# Nanobody variants against an antitoxin domain protein

The target is the antitoxin Xre/MbcA/ParS-like toxin-binding domain-containing protein from Sphingomonadales.

Target sequence: MSIHYFRSFHDPEELVSHPQLEPEVKRAILASWASDAFTVRSQPTLRKPPELSQPVPVQNVLDALKKLDPICRQ

Starting nanobody, numbered sequentially along the chain: AVQLQASGGGFVQPGGSLRLSCAASGFLGYLNVMGWFRQAPGKEREFVSAIRLTEGDTYYADSVKGRFTISRDNSKNTVYLQMNSLRAEDTATYYCAASLLYGARREEDYNYWGQGTQVTVSS

Predicted complex (target, then binder):
């Protein structure tokens, strides 16, 4: 596969369900997306990191992190 | 999963040059940044240089600006670090790293790491 174009995600759920990314990589990306550095000034509950195609509520990012948490595996 | 293979290290006298290579393989479609870190004995790993794979924008630590040049060949999924005017303080293990994060710079921003290649600058 050739590296030619920046790819982005529509929402945190696309990342969570992605079949080829490792869970620890997904967690690191979601943690970055929740950062105050990507806060939308006019709507401070939203985050717009460059890897997302649209702003999302920070709660959606945090909920996605919880879906990846392996607390109750068994 | 992404695998990174670094090569090109060696022994060189001060003022000399080396060219490092890092070949990426595996699932590459979401990589945004590749770069180099280095770690000297007894020190923490530090950022050296990075390149944004789509746009080609380059970034350098102040200690290497003007001496090191990062470049890419996307058809080979490879980045290069041309190291000129080498000094004893450049002695370190050099690690190739890759990130899905567009603004990756700090060590914790990089998702994949190569095993490193040794550069030794000695008179």
């Amino acid at each position: 596969m050739s590296i030619h174009y920046f790819r982005s995600f529509h929402d945190p759920e696309e990342l969570v369900s992605h079949p080829q990314l490792e869970p620890e990589v997904k967690r690191a990306i979601l943690a970055s997306w929740a950062s105050d550095a990507f806060t939308v000034r006019s709507q401070p509950t939203l985050r717009k990191p460059p890897e997302l195609s649209q702003p999302v509520p920070v709660q959606n990012v945090l909920d996605a992190l919880k879906k990846l948490d392996p607390i109750c595996r068994q | 999963a992404v695998q990174l293979q670094a090569s090109g290290g060696g022994f060189v006298q001060p003022g000399g040059s080396l060219r490092l290579s890092c070949a990426a393989s595996g699932f590459l479609g979401y990589l945004n940044v590749m770069g180099w870190f280095r770690q000297a004995p007894g020190k923490e790993r530090e950022f050296v240089s990075a390149i944004r794979l789509t746009e080609g924008d380059t970034y350098y630590a102040d200690s290497v600006k003007g001496r090191f040049t990062i470049s890419r060949d996307n058809s080979k999924n490879t980045v290069y670090l041309q190291m000129n005017s080498l000094r004893a303080e450049d002695t370190a293990t050099y690690y190739c790293a890759a990130s899905l994060l567009y603004g990756a710079r700090r060590e914790e921003d990089y998702n994949y790491w190569g095993q490193g290649t040794q550069v030794t600058v000695s008179s």

All structures and outcomes here are computed predictions that have not been checked by measurement.

## 1. Variant L28->P

Binder residue L28, in CDR1, only grazes the target's I3. If it became proline, would binding suffer?

Yes, predicted binding suffers badly, and the starting design remains the baseline. No reliable bound arrangement emerges. With so little contact to lose, the likelier cause is that proline's rigid backbone distorts the loop.

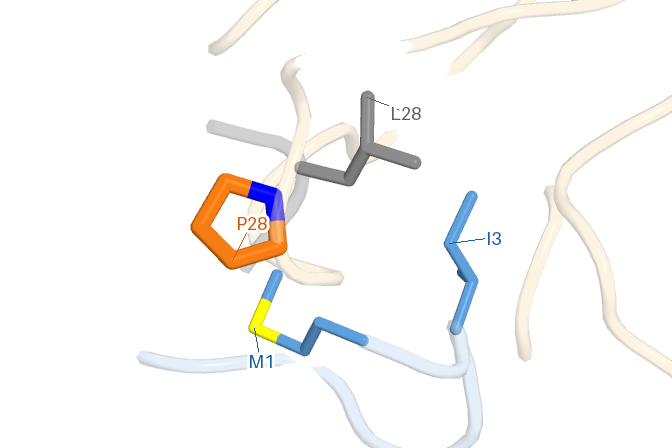
L28->P is overlaid on the earlier pose, with the old side chain gray, the new one orange and target residues M1 and I3 blue. These views use one predicted model apiece and draw its polar contacts as dashes; the text counts only contacts that most of the models share.

## 2. Variant L100->F

In CDR3, the binder's L100 rests against target residues L21 and I29. Does phenylalanine here loosen the binder's hold?

Yes, the predicted hold is weaker, so leucine stays. The variant's placement is uncertain. Phenylalanine is also hydrophobic, which suggests that its larger, flat ring is the obstacle.

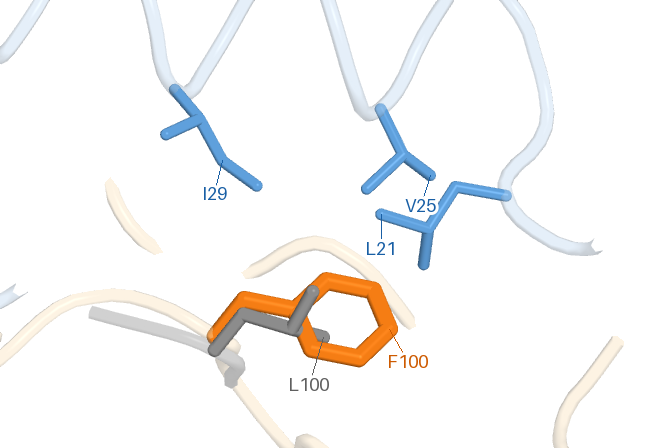
L100->F is shown with target residues L21, V25 and I29.

## 3. Variant G29->I

The binder's G29, in CDR1, makes faint contact with the target's Y5 and R7. Is isoleucine here better, worse or a tie?

It is predicted to be far worse and is dropped. The complex cannot be modelled with confidence. A branched side chain may crowd the target or prevent a backbone shape that glycine allows.

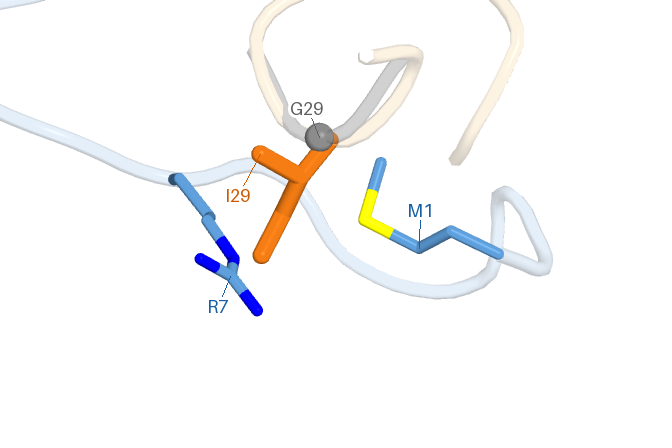
G29->I is overlaid on the earlier pose beside target residues M1 and R7.

## 4. Variant N111->H

N111, in the binder's CDR3, leans on the target's V25. Does histidine here make a stronger binder than the baseline?

Yes, predicted binding is stronger, and this variant becomes the baseline. H111 keeps the V25 contact and also reaches the target's I29. Its ring probably covers more of this hydrophobic helix face than the small amide does.

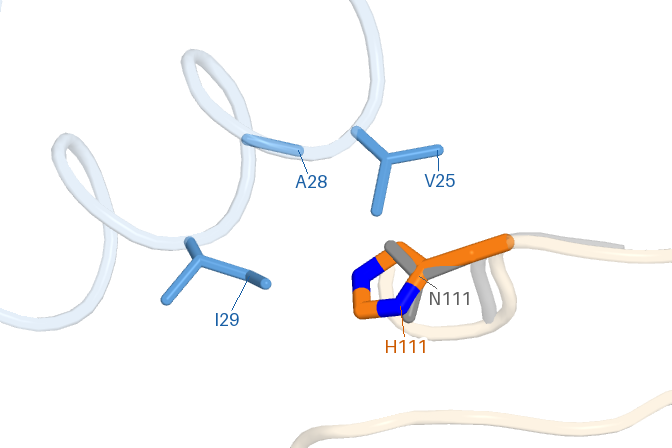
N111->H is shown with target residues V25, A28 and I29.

## 5. Variant N32->E

The binder's N32, in CDR1, lies against the target's F6. Would binding suffer with glutamate in its place?

Yes, modelled binding declines, so the baseline is unchanged. E32 still touches F6, so the contacts do not explain the loss. Its negative charge may be unwelcome beside that ring and near the target's E51.

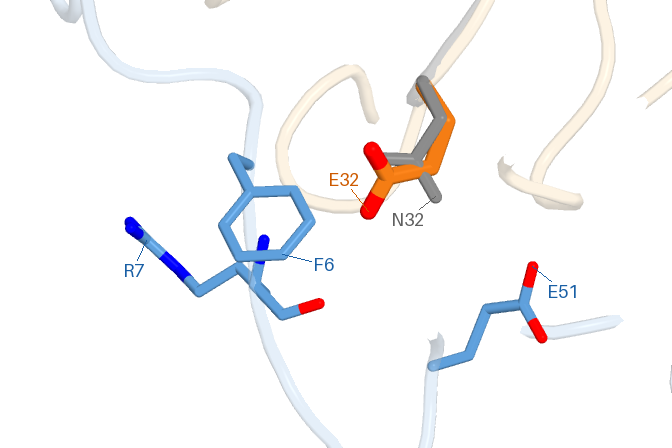
N32->E is shown with target residues F6, R7 and E51.

## 6. Variant Y112->V

The binder's Y112, in CDR3, hydrogen-bonds to the target's E22 and sits against both E22 and V25. Does valine here reduce the hold?

Yes, the computed hold falls sharply, and tyrosine stays. No dependable pose is found. Valine is short and has no hydroxyl, so it presumably gives up the hydrogen bond and much of the packing.

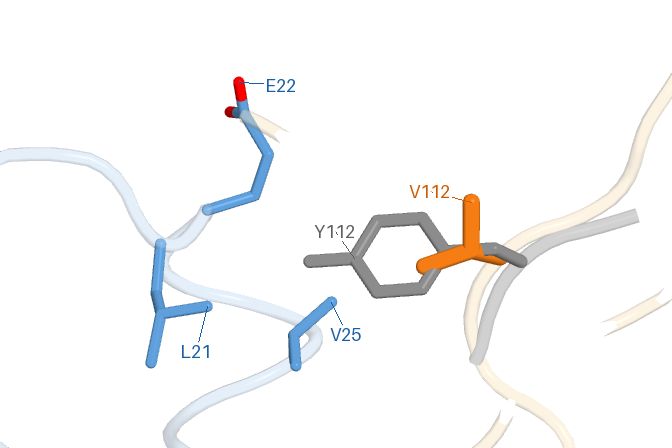
Y112->V is shown with target residues L21, E22 and V25.

## 7. Variant F27->I

F27, in the binder's CDR1, covers target loop residues H18, Q20 and L21. Does isoleucine here rate as better, worse or a tie?

It rates better in the prediction and joins H111 in the baseline. I27 touches only Q20. Elsewhere, a backbone hydrogen bond forms between binder G29 and target R7, while another between binder A1 and target Q20 disappears. The smaller side chain may let CDR1 settle more comfortably.

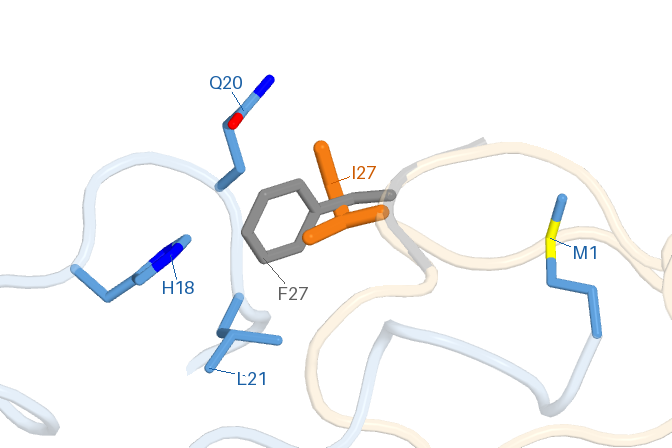
F27->I is shown with target residues H18, Q20 and L21.

## 8. Variant N32->Q

The binder's N32 contacts the target's F6 from CDR1. Is a variant with glutamine here a stronger binder than the baseline?

Yes, it is expected to be stronger, and Q32 is carried forward. The contact is still with F6, so the reason is unclear. Glutamine has glutamate's length without its charge, which supports the idea that charge is what hurts E32.

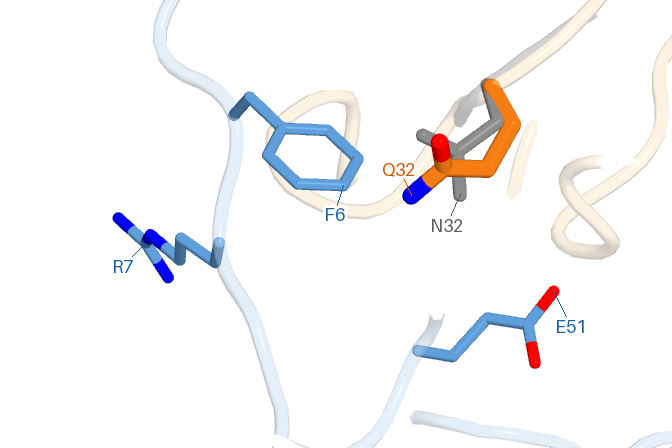
N32->Q is shown with target residues F6, R7 and E51.

## 9. Variant L100->Q

The binder's L100 nestles against the target's L21 and I29. If glutamine took this CDR3 position, would binding suffer?

Yes, predicted binding suffers heavily, and leucine is kept. The binder has no convincing placement. A polar amide on this hydrophobic patch would probably shed water without finding hydrogen-bond partners in return.

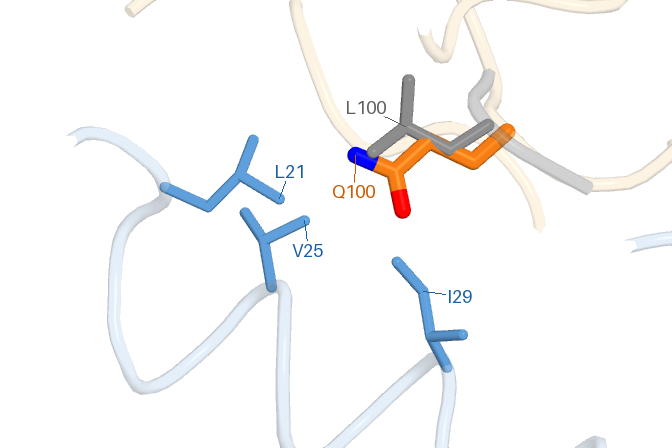
L100->Q is overlaid on the earlier pose beside target residues L21, V25 and I29.

## 10. Variant Y112->N

The binder's Y112 spans the target's E22 and V25, hydrogen-bonding to the former. Does asparagine here weaken the grip?

Yes, the modelled grip is much weaker, so the baseline stands. The bound geometry is unresolved. Asparagine can form hydrogen bonds, but it likely lacks the reach and broad surface of tyrosine.

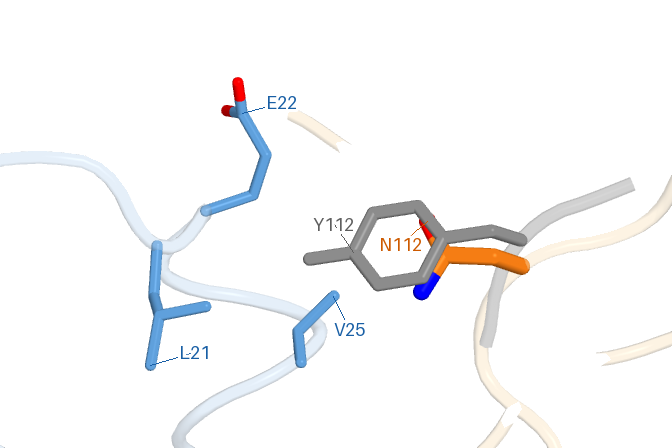
Y112->N is shown with target residues L21, E22 and V25.

## 11. Variant L100->H

Histidine replaces the binder's L100, the CDR3 partner of target residues L21 and I29. Is the result better, worse or a tie?

The prediction is far worse, and the replacement is discarded. There is no trustworthy pose to inspect. Histidine is both flat and polar, so it may combine the drawbacks of phenylalanine and glutamine.

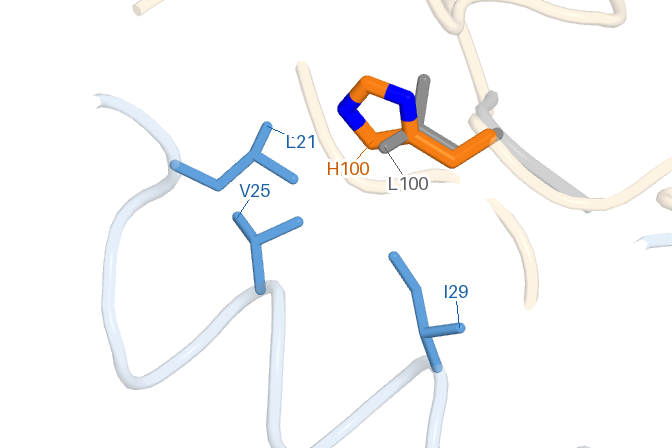
L100->H is shown with target residues L21, V25 and I29.

## 12. Variant Y30->Q

Y30, in the binder's CDR1, sits among the target's R7, F9 and H18. Does glutamine here give a stronger binder than the baseline?

No, predicted binding is far weaker, and tyrosine remains. The new contacts cannot be assigned reliably. An aromatic ring can lie against arginine and other rings, a role that flexible glutamine probably fills poorly.

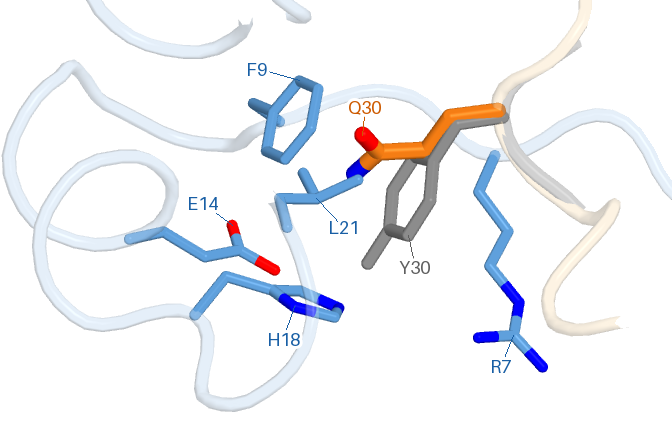
Y30->Q is overlaid on the earlier pose beside target residues R7, F9 and H18.

## 13. Variant I27->L

The binder's I27, in CDR1, touches the target's Q20. Would binding suffer if it became leucine?

No, predicted binding holds about steady, and the baseline keeps I27. L27 reaches the target's H18 and L21 as well as Q20, while binder A1 loses its contact with L21. These changes may roughly cancel.

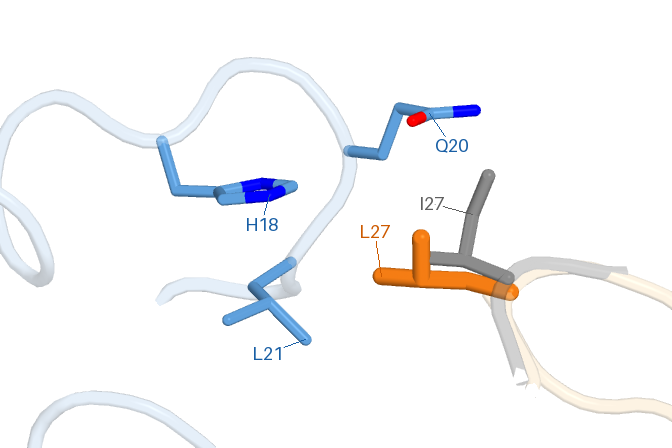
I27->L is shown with target residues H18, Q20 and L21.

## 14. Variant Q32->Y

The binder's Q32, in CDR1, rests on the target's F6. Does tyrosine here lessen the hold?

No, the computed hold is about the same, and Q32 stays. Y32 lies against the target's E51 instead of F6. Binder A1 gains a backbone hydrogen bond with target Q20 but loses its L21 contact and its bond to E22. Position 32 seems to tolerate quite different uncharged side chains.

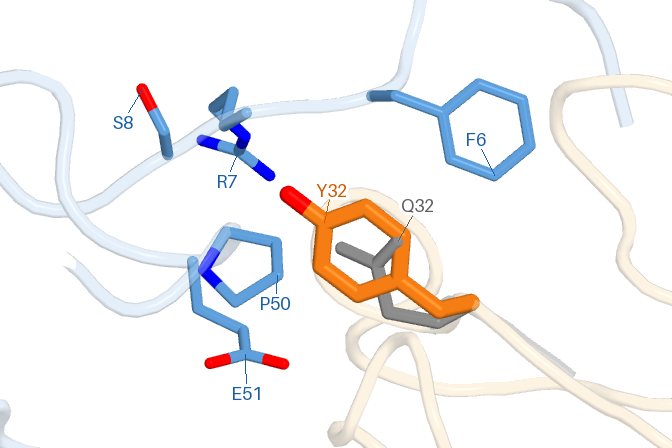
Q32->Y is shown with target residues F6, P50 and E51.

## 15. Variant I27->F

Phenylalanine returns in place of the binder's I27, which contacts the target's Q20. Is that better, worse or a tie?

Predicted binding is worse, matching the earlier comparison, so I27 is retained. F27 meets the target's H18, Q20 and L21, and binder A1 trades its L21 contact for a backbone hydrogen bond with Q20. Leucine touches the same residues without penalty, so the ring's bulk or shape is probably responsible.

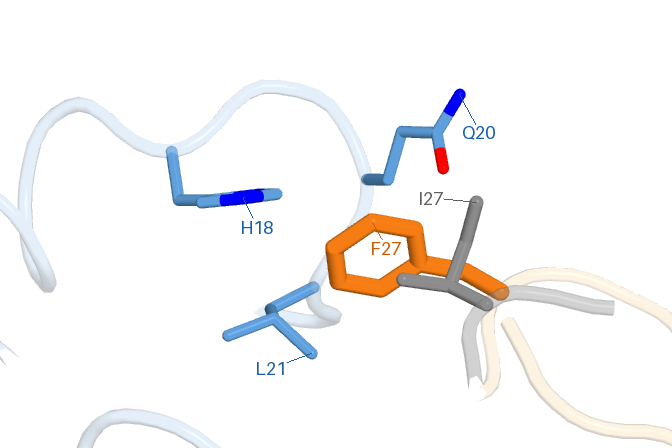
I27->F is shown with target residues H18, Q20 and L21.

## 16. Variant Y112->R

The binder's Y112 lies along the target's V25 and bonds with the acidic E22. Is a variant with positively charged arginine here stronger than the baseline?

No, it is predicted to be much weaker and is set aside. No well-defined complex results. Together with valine and asparagine, this suggests that the site needs tyrosine's shape, and that a complementary charge is no substitute.

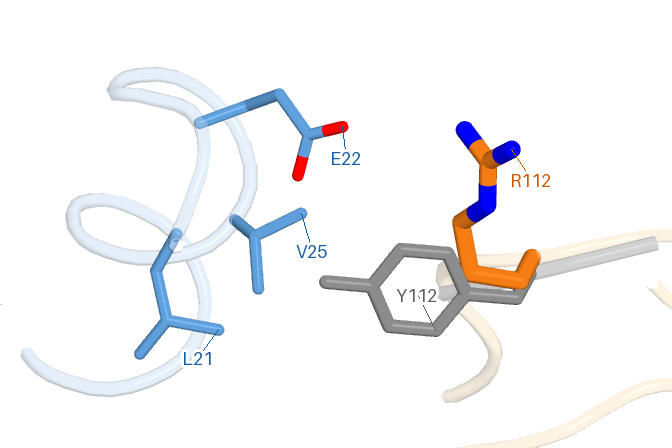
Y112->R is shown with target residues L21, E22 and V25.

## 17. Variant Y30->N

The binder's Y30 presses against the target's R7, F9 and H18. If asparagine replaced it, would binding suffer?

Yes, modelled binding drops steeply, and Y30 is kept. The binder's position is left in doubt. As with glutamine, an amide apparently cannot replace the aromatic surface between these target residues.

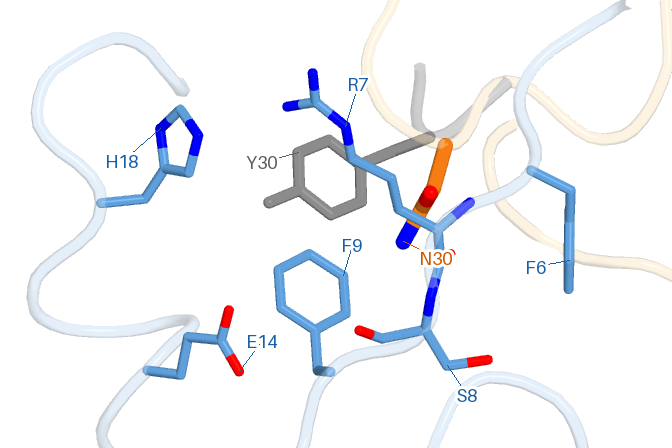
Y30->N is overlaid on the earlier pose beside target residues R7, F9 and H18.

## 18. Variant L101->N

L101, in the binder's CDR3, meets I29 and S32 on a target helix. Does asparagine here reduce the hold?

Yes, the predicted hold is greatly reduced, so leucine stays. No clear binding mode appears. The shorter, polar side chain probably covers I29 poorly, echoing the polar replacements at neighbouring binder position 100.

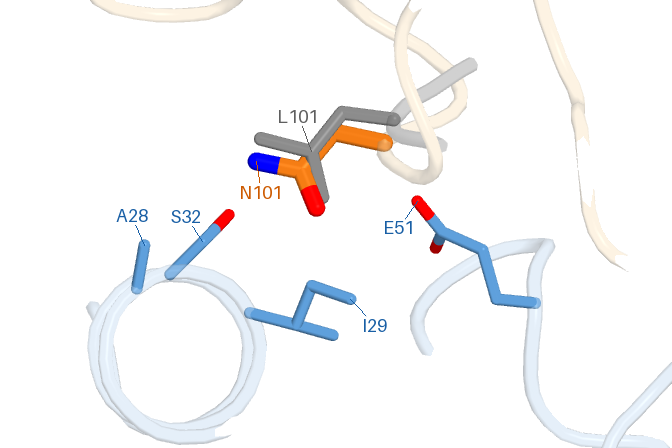
L101->N is shown with target residues A28, I29 and S32.

## 19. Variant T54->K

In the current baseline, the binder's T54, in CDR2, just brushes the target's F6. Is lysine here better, worse or a tie?

It is predicted to be better and enters the baseline. K54 lies against F6, plausibly through the hydrocarbon part of its long side chain. Binder residues L28 and N74 also gain packing against the target's I3, and binder N77 hydrogen-bonds to the I3 backbone. The benefit may come from a closer fit along this whole N-terminal stretch.

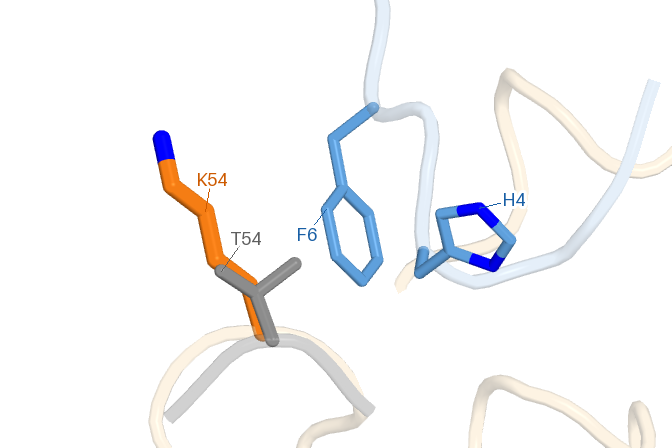
T54->K is shown with target residues H4 and F6.

## The best design and what the target wants

The best design carries F27->I, N32->Q, T54->K and N111->H. It is predicted to bind far better than the start, and its interface is modelled with confidence.

Final sequence: AVQLQASGGGFVQPGGSLRLSCAASGILGYLQVMGWFRQAPGKEREFVSAIRLKEGDTYYADSVKGRFTISRDNSKNTVYLQMNSLRAEDTATYYCAASLLYGARREEDYHYWGQGTQVTVSS

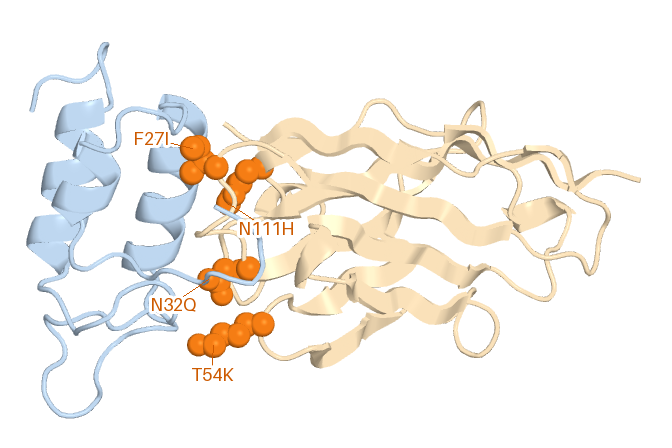
The whole final complex is shown with the target pale blue, the binder pale orange and the side chains that differ from the start as orange spheres.

On the target's hydrophobic patch around L21, V25 and I29, the predictions favor leucine at binder positions 100 and 101. They favor tyrosine at binder position 112, bonded to the target's E22, and at position 30, among the target's R7, F9 and H18. These positions appear to carry the interface, although no other aromatic residue is tried in place of either tyrosine. Binder Y102 also contacts the target's P50 and E51, but its importance is untested.

Around this core, the predictions favor a binder with isoleucine or leucine at 27, glutamine or tyrosine at 32, lysine at 54 and histidine at 111. Contacts explain these preferences only in part: in the final model, Q32 makes no notable target contact and H111 touches only V25.

The predictions argue against polar side chains at binder positions 100 and 101, phenylalanine at 27 or 100, glutamate at 32, and loss of the ring at 30 or 112. They also disfavor proline at 28 and isoleucine in place of G29, where CDR1 runs close along the target's N-terminal loop.